# Fitting a helical minibinder to a Shewanella virion protein

A protein surface that mixes charged groups with aromatic rings poses an awkward chemical problem. A binder has to cover the greasy parts closely, yet any charge it takes out of water needs a new partner. Our site, on a virion protein from an unclassified Shewanella, is such a surface, assembled from helices and loops.

The target sequence, which may be one domain of the protein: MAEFGLQWPIRGSDKRKSKVKGKPCHRRGPRPAKGIRNHNPLNIEAGCDWLGATGCDGRFVIFTSPWHGIRAGARVLRTYQRVHGIYTIDAIVSRWAPIHDNNPTHAYIDFVASSAGVAATSALTPEDYPRVLAAMIQFENGTCPYEMELINNAVAAGWAD

The starting design, a minibinder of 76 residues: MLYIDKEEKKLFSEAEKEIKEFFEELKKYNLSEKEIDEIFEEVKEEFIEEMKDNEQGELVIETYFKKYKKKFLKSR

Predicted complex (target, then binder):
Amino acid sequence: MAEFGLQWPIRGSDKRKSKVKGKPCHRRGPRPAKGIRNHNPLNIEAGCDWLGATGCDGRFVIFTSPWHGIRAGARVLRTYQRVHGIYTIDAIVSRWAPIHDNNPTHAYIDFVASSAGVAATSALTPEDYPRVLAAMIQFENGTCPYEMELINNAVAAGWAD
Amino acid sequence: MLYIDKEEKKLFSEAEKEIKEFFEELKKYNLSEKEIDEIFEEVKEEFIEEMKDNEQGELVIETYFKKYKKKFLKSR
Repeated sequence: MAEFGLQWPIRGSDKRKSKVKGKPCHRRGPRPAKGIRNHNPLNIEAGCDWLGATGCDGRFVIFTSPWHGIRAGARVLRTYQRVHGIYTIDAIVSRWAPIHDNNPTHAYIDFVASSAGVAATSALTPEDYPRVLAAMIQFENGTCPYEMELINNAVAAGWAD
Repeated sequence: MLYIDKEEKKLFSEAEKEIKEFFEELKKYNLSEKEIDEIFEEVKEEFIEEMKDNEQGELVIETYFKKYKKKFLKSR
């Protein structure tokens, strides 16, 4: 309870609470995010012929395994680095989730930098990319259900060649 | 690609505005750090609850609160 009787400027709940008449709410268990269910935790868009792609759900690829989906994400970041000169967290995320699409891009950047333990403007080393991709997976899906061994392996495969 | 539909993007934008206004309002009171922390956590939990159906909800709200709490404490 507010100890000073303060009323903060949060949207009033009186109108919405009126639809509850003392009945216990049916508790919904969390469903895995679509990206997790599709083995596409970095939400790679359909259009390219990715290794391990088995279809799409309209906009996004469905992969045969999370290894393939993570590998695809690593290859996109490799292209960012090698072709476009994009190799910092702020630049990667700004391209991944541009502000002009009204994404919460600054929150995403701040989360990834904090989670990966790398300043958002620092040049990433190859050793940083697995942690960066793990943080991006967590932001994209609310959780990262994969062991770092899987992520490291898939990222190494995507970065190779 | 970050997937957030247009309605959810609007909710995040509105939430950030409301969080900013909440910290501006708190400047009018002479609160201890303990009182500030208690109020912040209570209000933050309300925002998180309202965003519970969005996969990014808790993480985005936490980031907004961290940002504006830091600014608030600097302004004292």

All structures and effects on binding described here are computed, not measured. Each trial mutates the best binder so far, which we call the baseline.

## The binder's helices and loops

Trial 1 changes glutamate 50 to aspartate in helix 2. The starting design has no reliable placement on the target, so we cannot assign contacts to any of its residues. The variant ranks about the same and is set aside. Shortening the acid by one carbon leaves the placement just as uncertain.

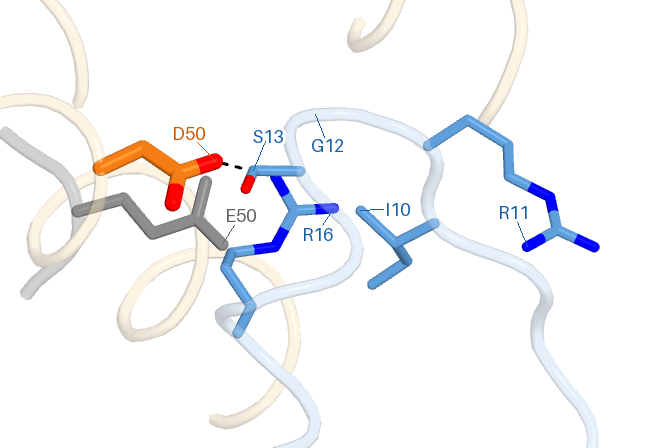
Glutamate 50 to aspartate, with the old side chain in gray, the new one in orange, and target residues including Arg11 and Arg16 in blue. Throughout, dashed lines are the polar contacts of just the one model drawn; the text follows the consensus of the predictions, so the two can differ.

Trial 2 takes glutamate 21 to glutamine in helix 1. Predicted binding is essentially unchanged, and the baseline stays. Removing this charge while keeping the shape does not settle the binder.

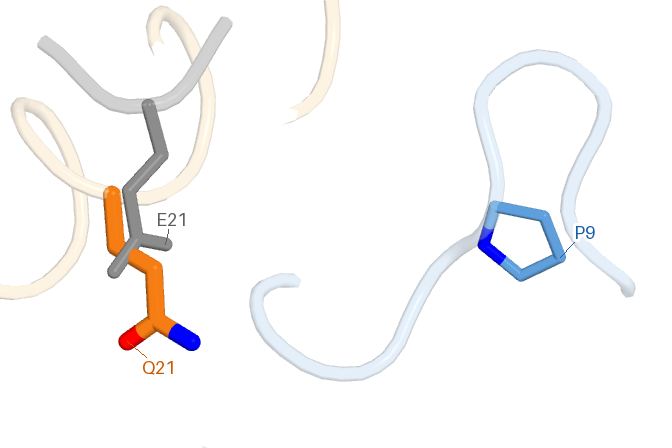
Glutamate 21 to glutamine, shown with target Pro9.

In trial 3 the mutation is tyrosine 3 to glutamate, in the N-terminal loop. It brings neither a predicted gain nor a loss and is dropped. With no dependable complex, we cannot say what the ring or the acid faces.

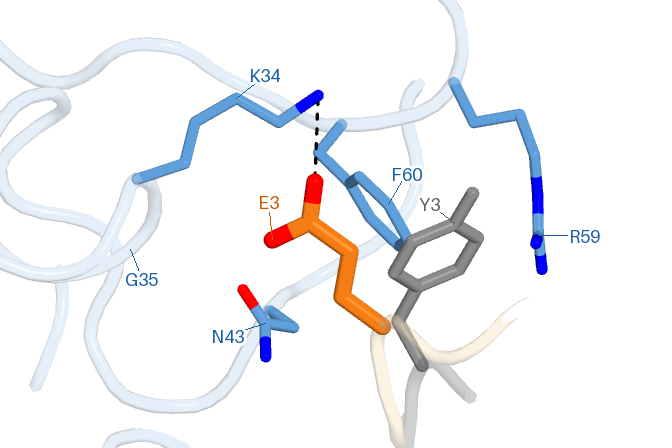
Tyrosine 3 to glutamate, with target Lys34, Asn43, Arg59 and Phe60.

Trial 4 combines phenylalanine 47 to leucine in helix 2 with leucine 59 to aspartate in helix 3. The pair ranks worse and is discarded. No trustworthy contacts explain this, although both mutations remove hydrophobic surface, which could matter to the fold or to docking.

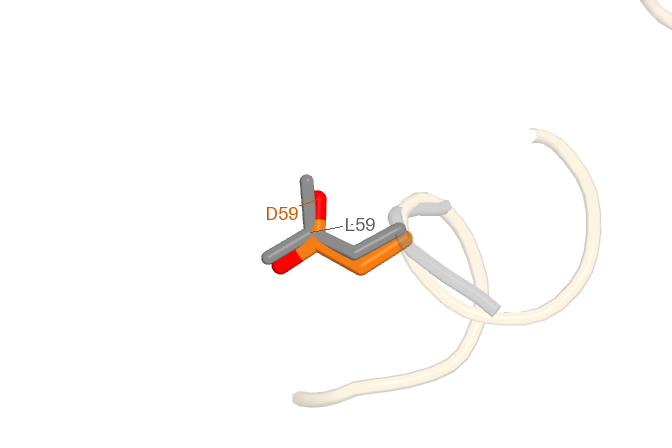
Leucine 59 to aspartate, with the old binder superposed on the new pose and no target residue near enough to draw.

Trial 5 reverses a charge, taking glutamate 21 to lysine. The ranking hardly moves, so glutamate stays. Acid, amide and base perform alike here while the binder has no defined seat.

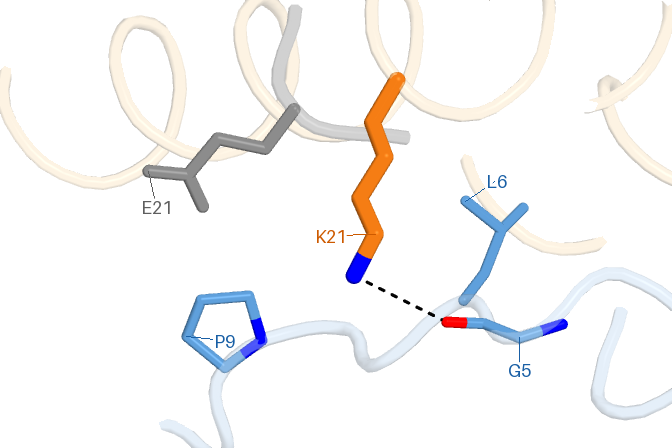
Glutamate 21 to lysine, with target Gly5, Leu6 and Pro9.

Trial 6 changes leucine 31 to glutamine in the loop after helix 1. The polar replacement is predicted to be harmless, but it offers no advantage and is not kept. Docking is still unresolved.

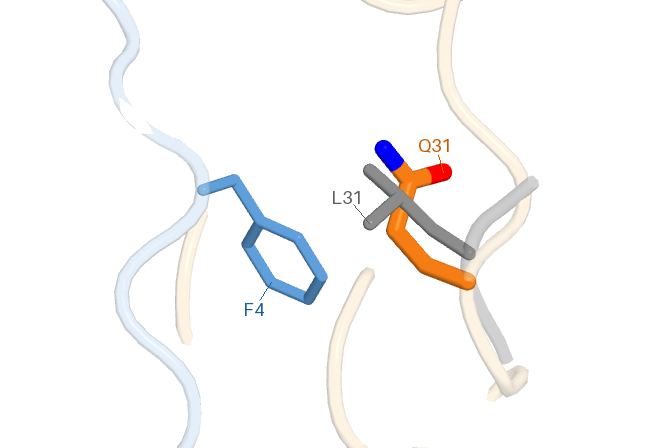
Leucine 31 to glutamine, shown with target Phe4.

Trial 7 trims phenylalanine 22 to valine in helix 1. This ranks level with the baseline, which retains its ring. Without a credible complex, that says little about the ring's value at an interface.

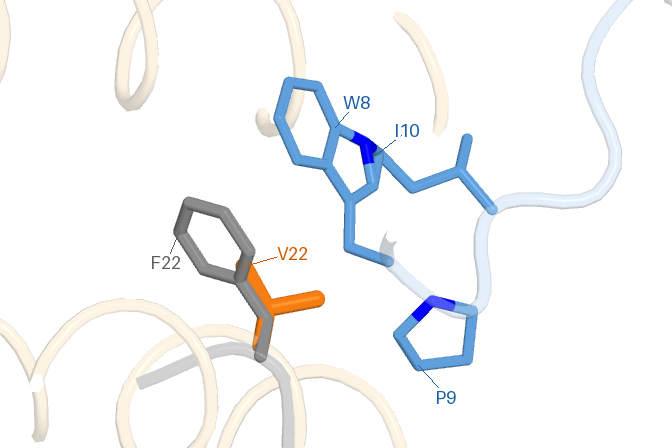
Phenylalanine 22 to valine, with target Trp8, Pro9 and Ile10.

Trial 8 shortens glutamate 42 to aspartate in helix 2. Predicted binding stays much as it was, and the mutation is left behind. Again there are no reliable contacts to interpret.

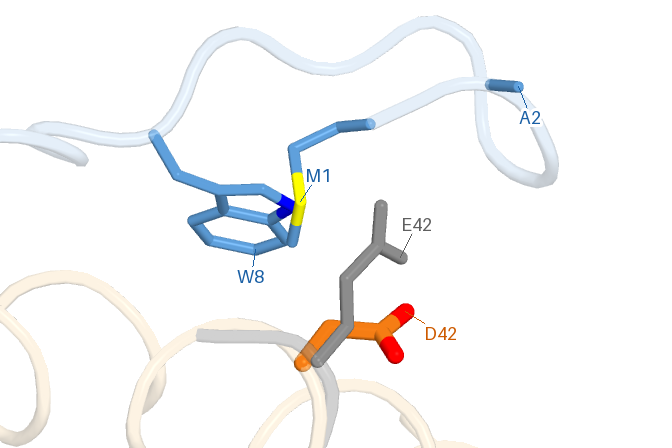
Glutamate 42 to aspartate, with target Met1, Ala2 and Trp8.

## Around the target's His106 and Asp110

Trial 9 changes lysine 67 to arginine in helix 3, where the lysine has no assignable partner. The design ranks better and becomes the baseline. It now has a defined position, with Arg67 just brushing target His106 and Asp110. Arginine's broad guanidinium group can lie against rings and pair with carboxylates, which may suit this spot, though such light contact is only a partial explanation.

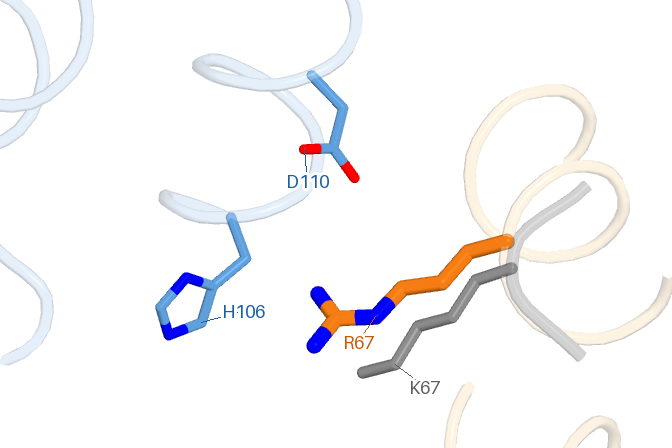
Lysine 67 to arginine, with target His106 and Asp110.

One helical turn away, trial 10 takes threonine 63 to alanine. The threonine rests against target Ala107 and Asp110. This mutation is predicted to strengthen binding and is carried forward. Ala63 touches only Ala107, and in the new baseline the binder's Arg67 lies against target His106 and forms a salt bridge with Asp110. Probably the smaller side chain lets the helices sit closer; alanine also favors a helix more than threonine does.

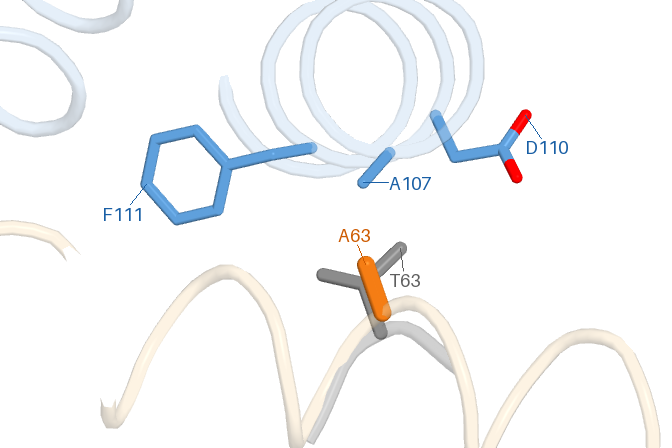
Threonine 63 to alanine, with target Ala107, Asp110 and Phe111.

Trial 11 pairs lysine 9 to tyrosine with arginine 67 to histidine. Lys9, in helix 1, hydrogen bonds to the target's Asp101 backbone and to Asn103, and leans on Asn102, while Arg67 engages His106 and Asp110. The result is a large predicted loss, and neither mutation is kept. The binder can no longer be placed with confidence. Histidine is shorter than arginine and mostly neutral, and tyrosine lacks lysine's charged, flexible tip, so either could have removed a polar anchor.

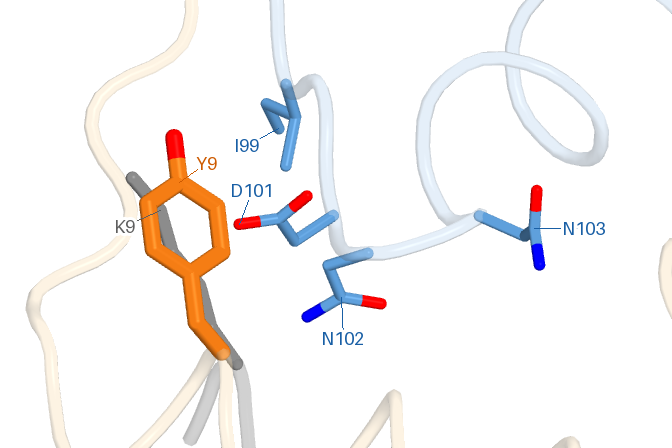
Lysine 9 to tyrosine, with target Asp101, Asn102 and Asn103.

## The end of helix 2 and the following loop

Trial 12 changes methionine 51 to tryptophan, at a helix 2 position with no consistent target contact. The variant is predicted to bind more weakly, so methionine stays. Tryptophan finds no lasting partner either, and the contacts leave the result unexplained. Its bulk may disturb the binder's own packing.

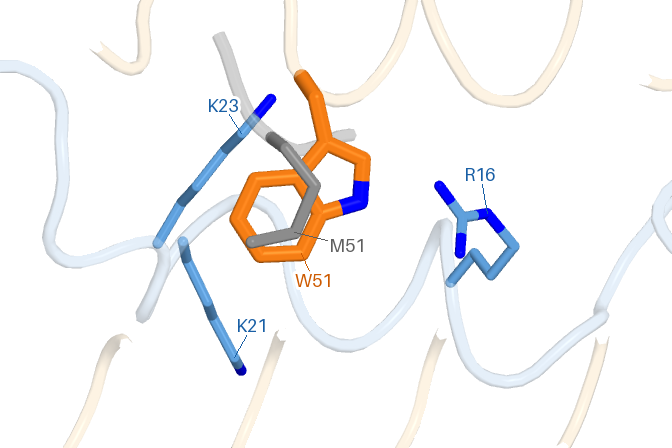
Methionine 51 to tryptophan, with target Arg16, Lys21 and Lys23.

Trial 13 takes glutamate 55 to phenylalanine in the loop before helix 3, where the glutamate touches target Ala33. A predicted gain makes this the new baseline. Phe55 keeps that contact and also reaches target Arg28 and Pro32. Proline, alanine and the carbon stem of arginine offer a nonpolar ledge, which a flat ring plausibly covers better than a carboxylate can.

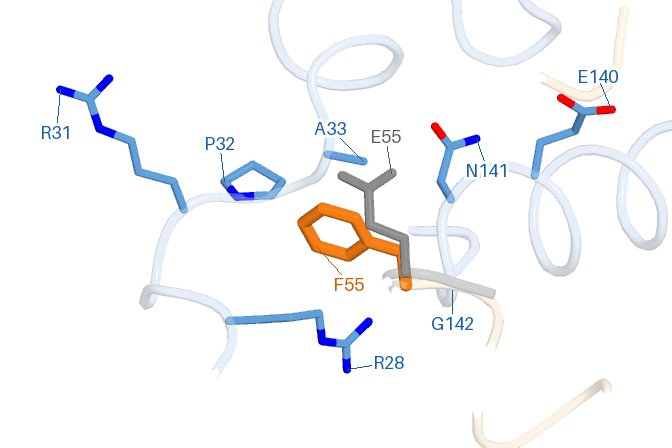
Glutamate 55 to phenylalanine, with target residues including Arg28, Pro32 and Ala33.

## The Phe111 patch and the flanks of the site

Trial 14 changes alanine 63 to leucine, replacing the methyl group that meets target Ala107. It ranks far worse, and alanine is retained. Leu63 touches target Ala107, Asp110 and Phe111. Elsewhere, binder Glu8 gains a salt bridge to target Arg28 and binder Gln56 a hydrogen bond to the Phe139 backbone, but binder Val43 loses target Trp8 and binder Leu59 loses Gln138. Such scattered changes suggest that leucine wedges the binder into a different seat. Since threonine also ranks below alanine, space here appears tight.

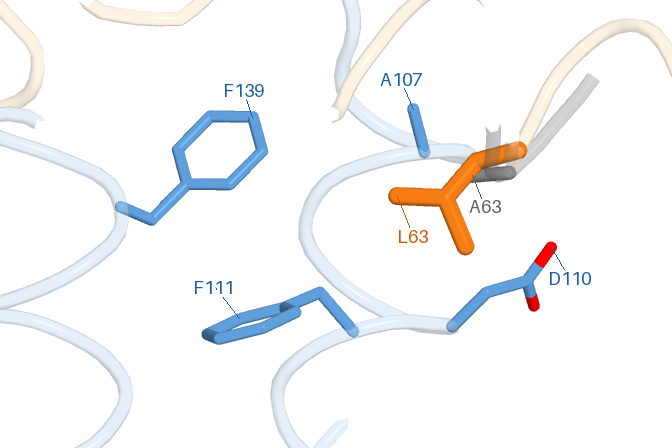
Alanine 63 to leucine, with target Ala107, Asp110, Phe111 and Phe139.

Trial 15 combines tyrosine 3 to asparagine with glutamate 25 to methionine. Tyr3 lies against target Phe60, whereas Glu25, in helix 1, has no regular partner. Together they are predicted to be helpful, and both join the baseline. Asn3 still meets Phe60, and Met25 now rests on target Trp8. Meanwhile binder Leu2 loses its backbone hydrogen bond to target Glu140, Lys9 its hydrogen bond to Asn103, and Gln56 its packing against Phe139. A flexible nonpolar chain on an indole ring is an attractive explanation, but the two mutations are never tested apart.

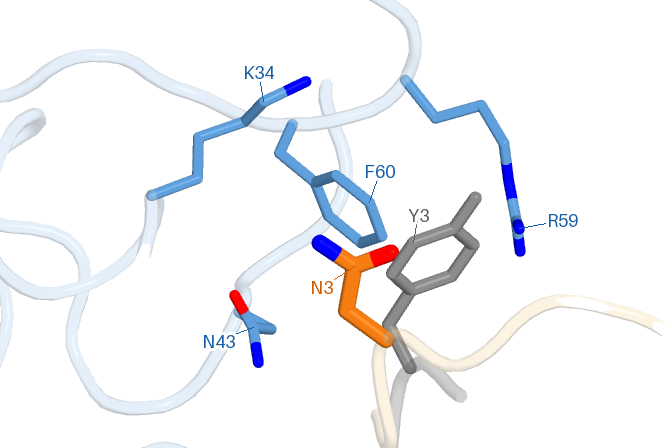
Tyrosine 3 to asparagine, with target Lys34, Asn43, Arg59 and Phe60.

Trial 16 couples asparagine 54 to threonine with leucine 59 to isoleucine. Asn54 grazes target Arg28, and Leu59 nestles against target Phe111, Gln138 and Phe139. The variant is predicted to bind far more weakly and is rejected. Thr54 still grazes Arg28, but Ile59 loses Gln138, and binder Phe55 leaves its ledge for target Phe139. Binder Lys9 regains its hydrogen bond to Asn103, and Val43 picks up target Met1. Both new side chains branch next to the backbone, so either might distort the loop carrying Phe55.

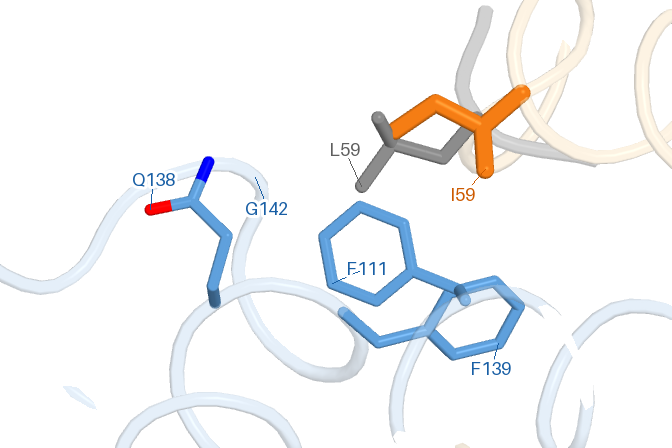
Leucine 59 to isoleucine, with target Phe111, Gln138 and Phe139.

## The whole interface

The best design is the baseline from trial 15, carrying Asn3, Met25, Phe55, Ala63 and Arg67. It ranks far better than the start, and its interface is predicted with confidence.

Its sequence: MLNIDKEEKKLFSEAEKEIKEFFEMLKKYNLSEKEIDEIFEEVKEEFIEEMKDNFQGELVIEAYFKRYKKKFLKSR

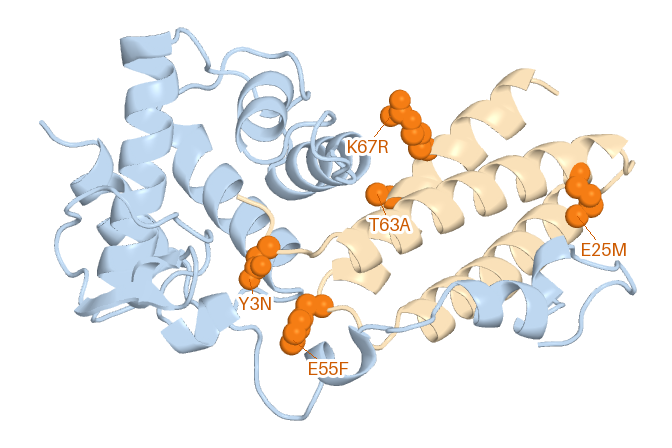
The whole final complex, with the target in pale blue, the binder in pale orange, and side chains that differ from the start as orange spheres.

The predictions favor three features, each supported by a single mutation: arginine at binder position 67 against target His106 and Asp110, a very small side chain at 63 opposite Ala107, and an aromatic ring at 55 over Arg28, Pro32 and Ala33. Paired mutations give less direct support for leucine at 59 on the target's Phe111 and Phe139, lysine at 9 beside its Asp101 loop, and methionine at 25 on its Trp8, accompanied by asparagine at 3.

Other preferences rest on the modelled complex alone. Binder Leu2 sits among target residues including Pro104, Tyr108 and Phe139, binder Phe22, Ile39 and Val43 give target Trp8 nonpolar cover, and binder Glu18 and Glu50 form salt bridges with target Arg16. Mutations at 22 and 50 make little difference in a binder with no defined placement, which does not show that they would be tolerated in this complex.

The predictions argue against bulk at 63, even when it adds contacts, and against tryptophan at 51. They also disfavor replacing Lys9 and Arg67 together, and both combinations that alter Leu59. What they favor overall is a helix that lies close to the target, with long charged side chains reaching polar partners and nonpolar ones covering the exposed rings.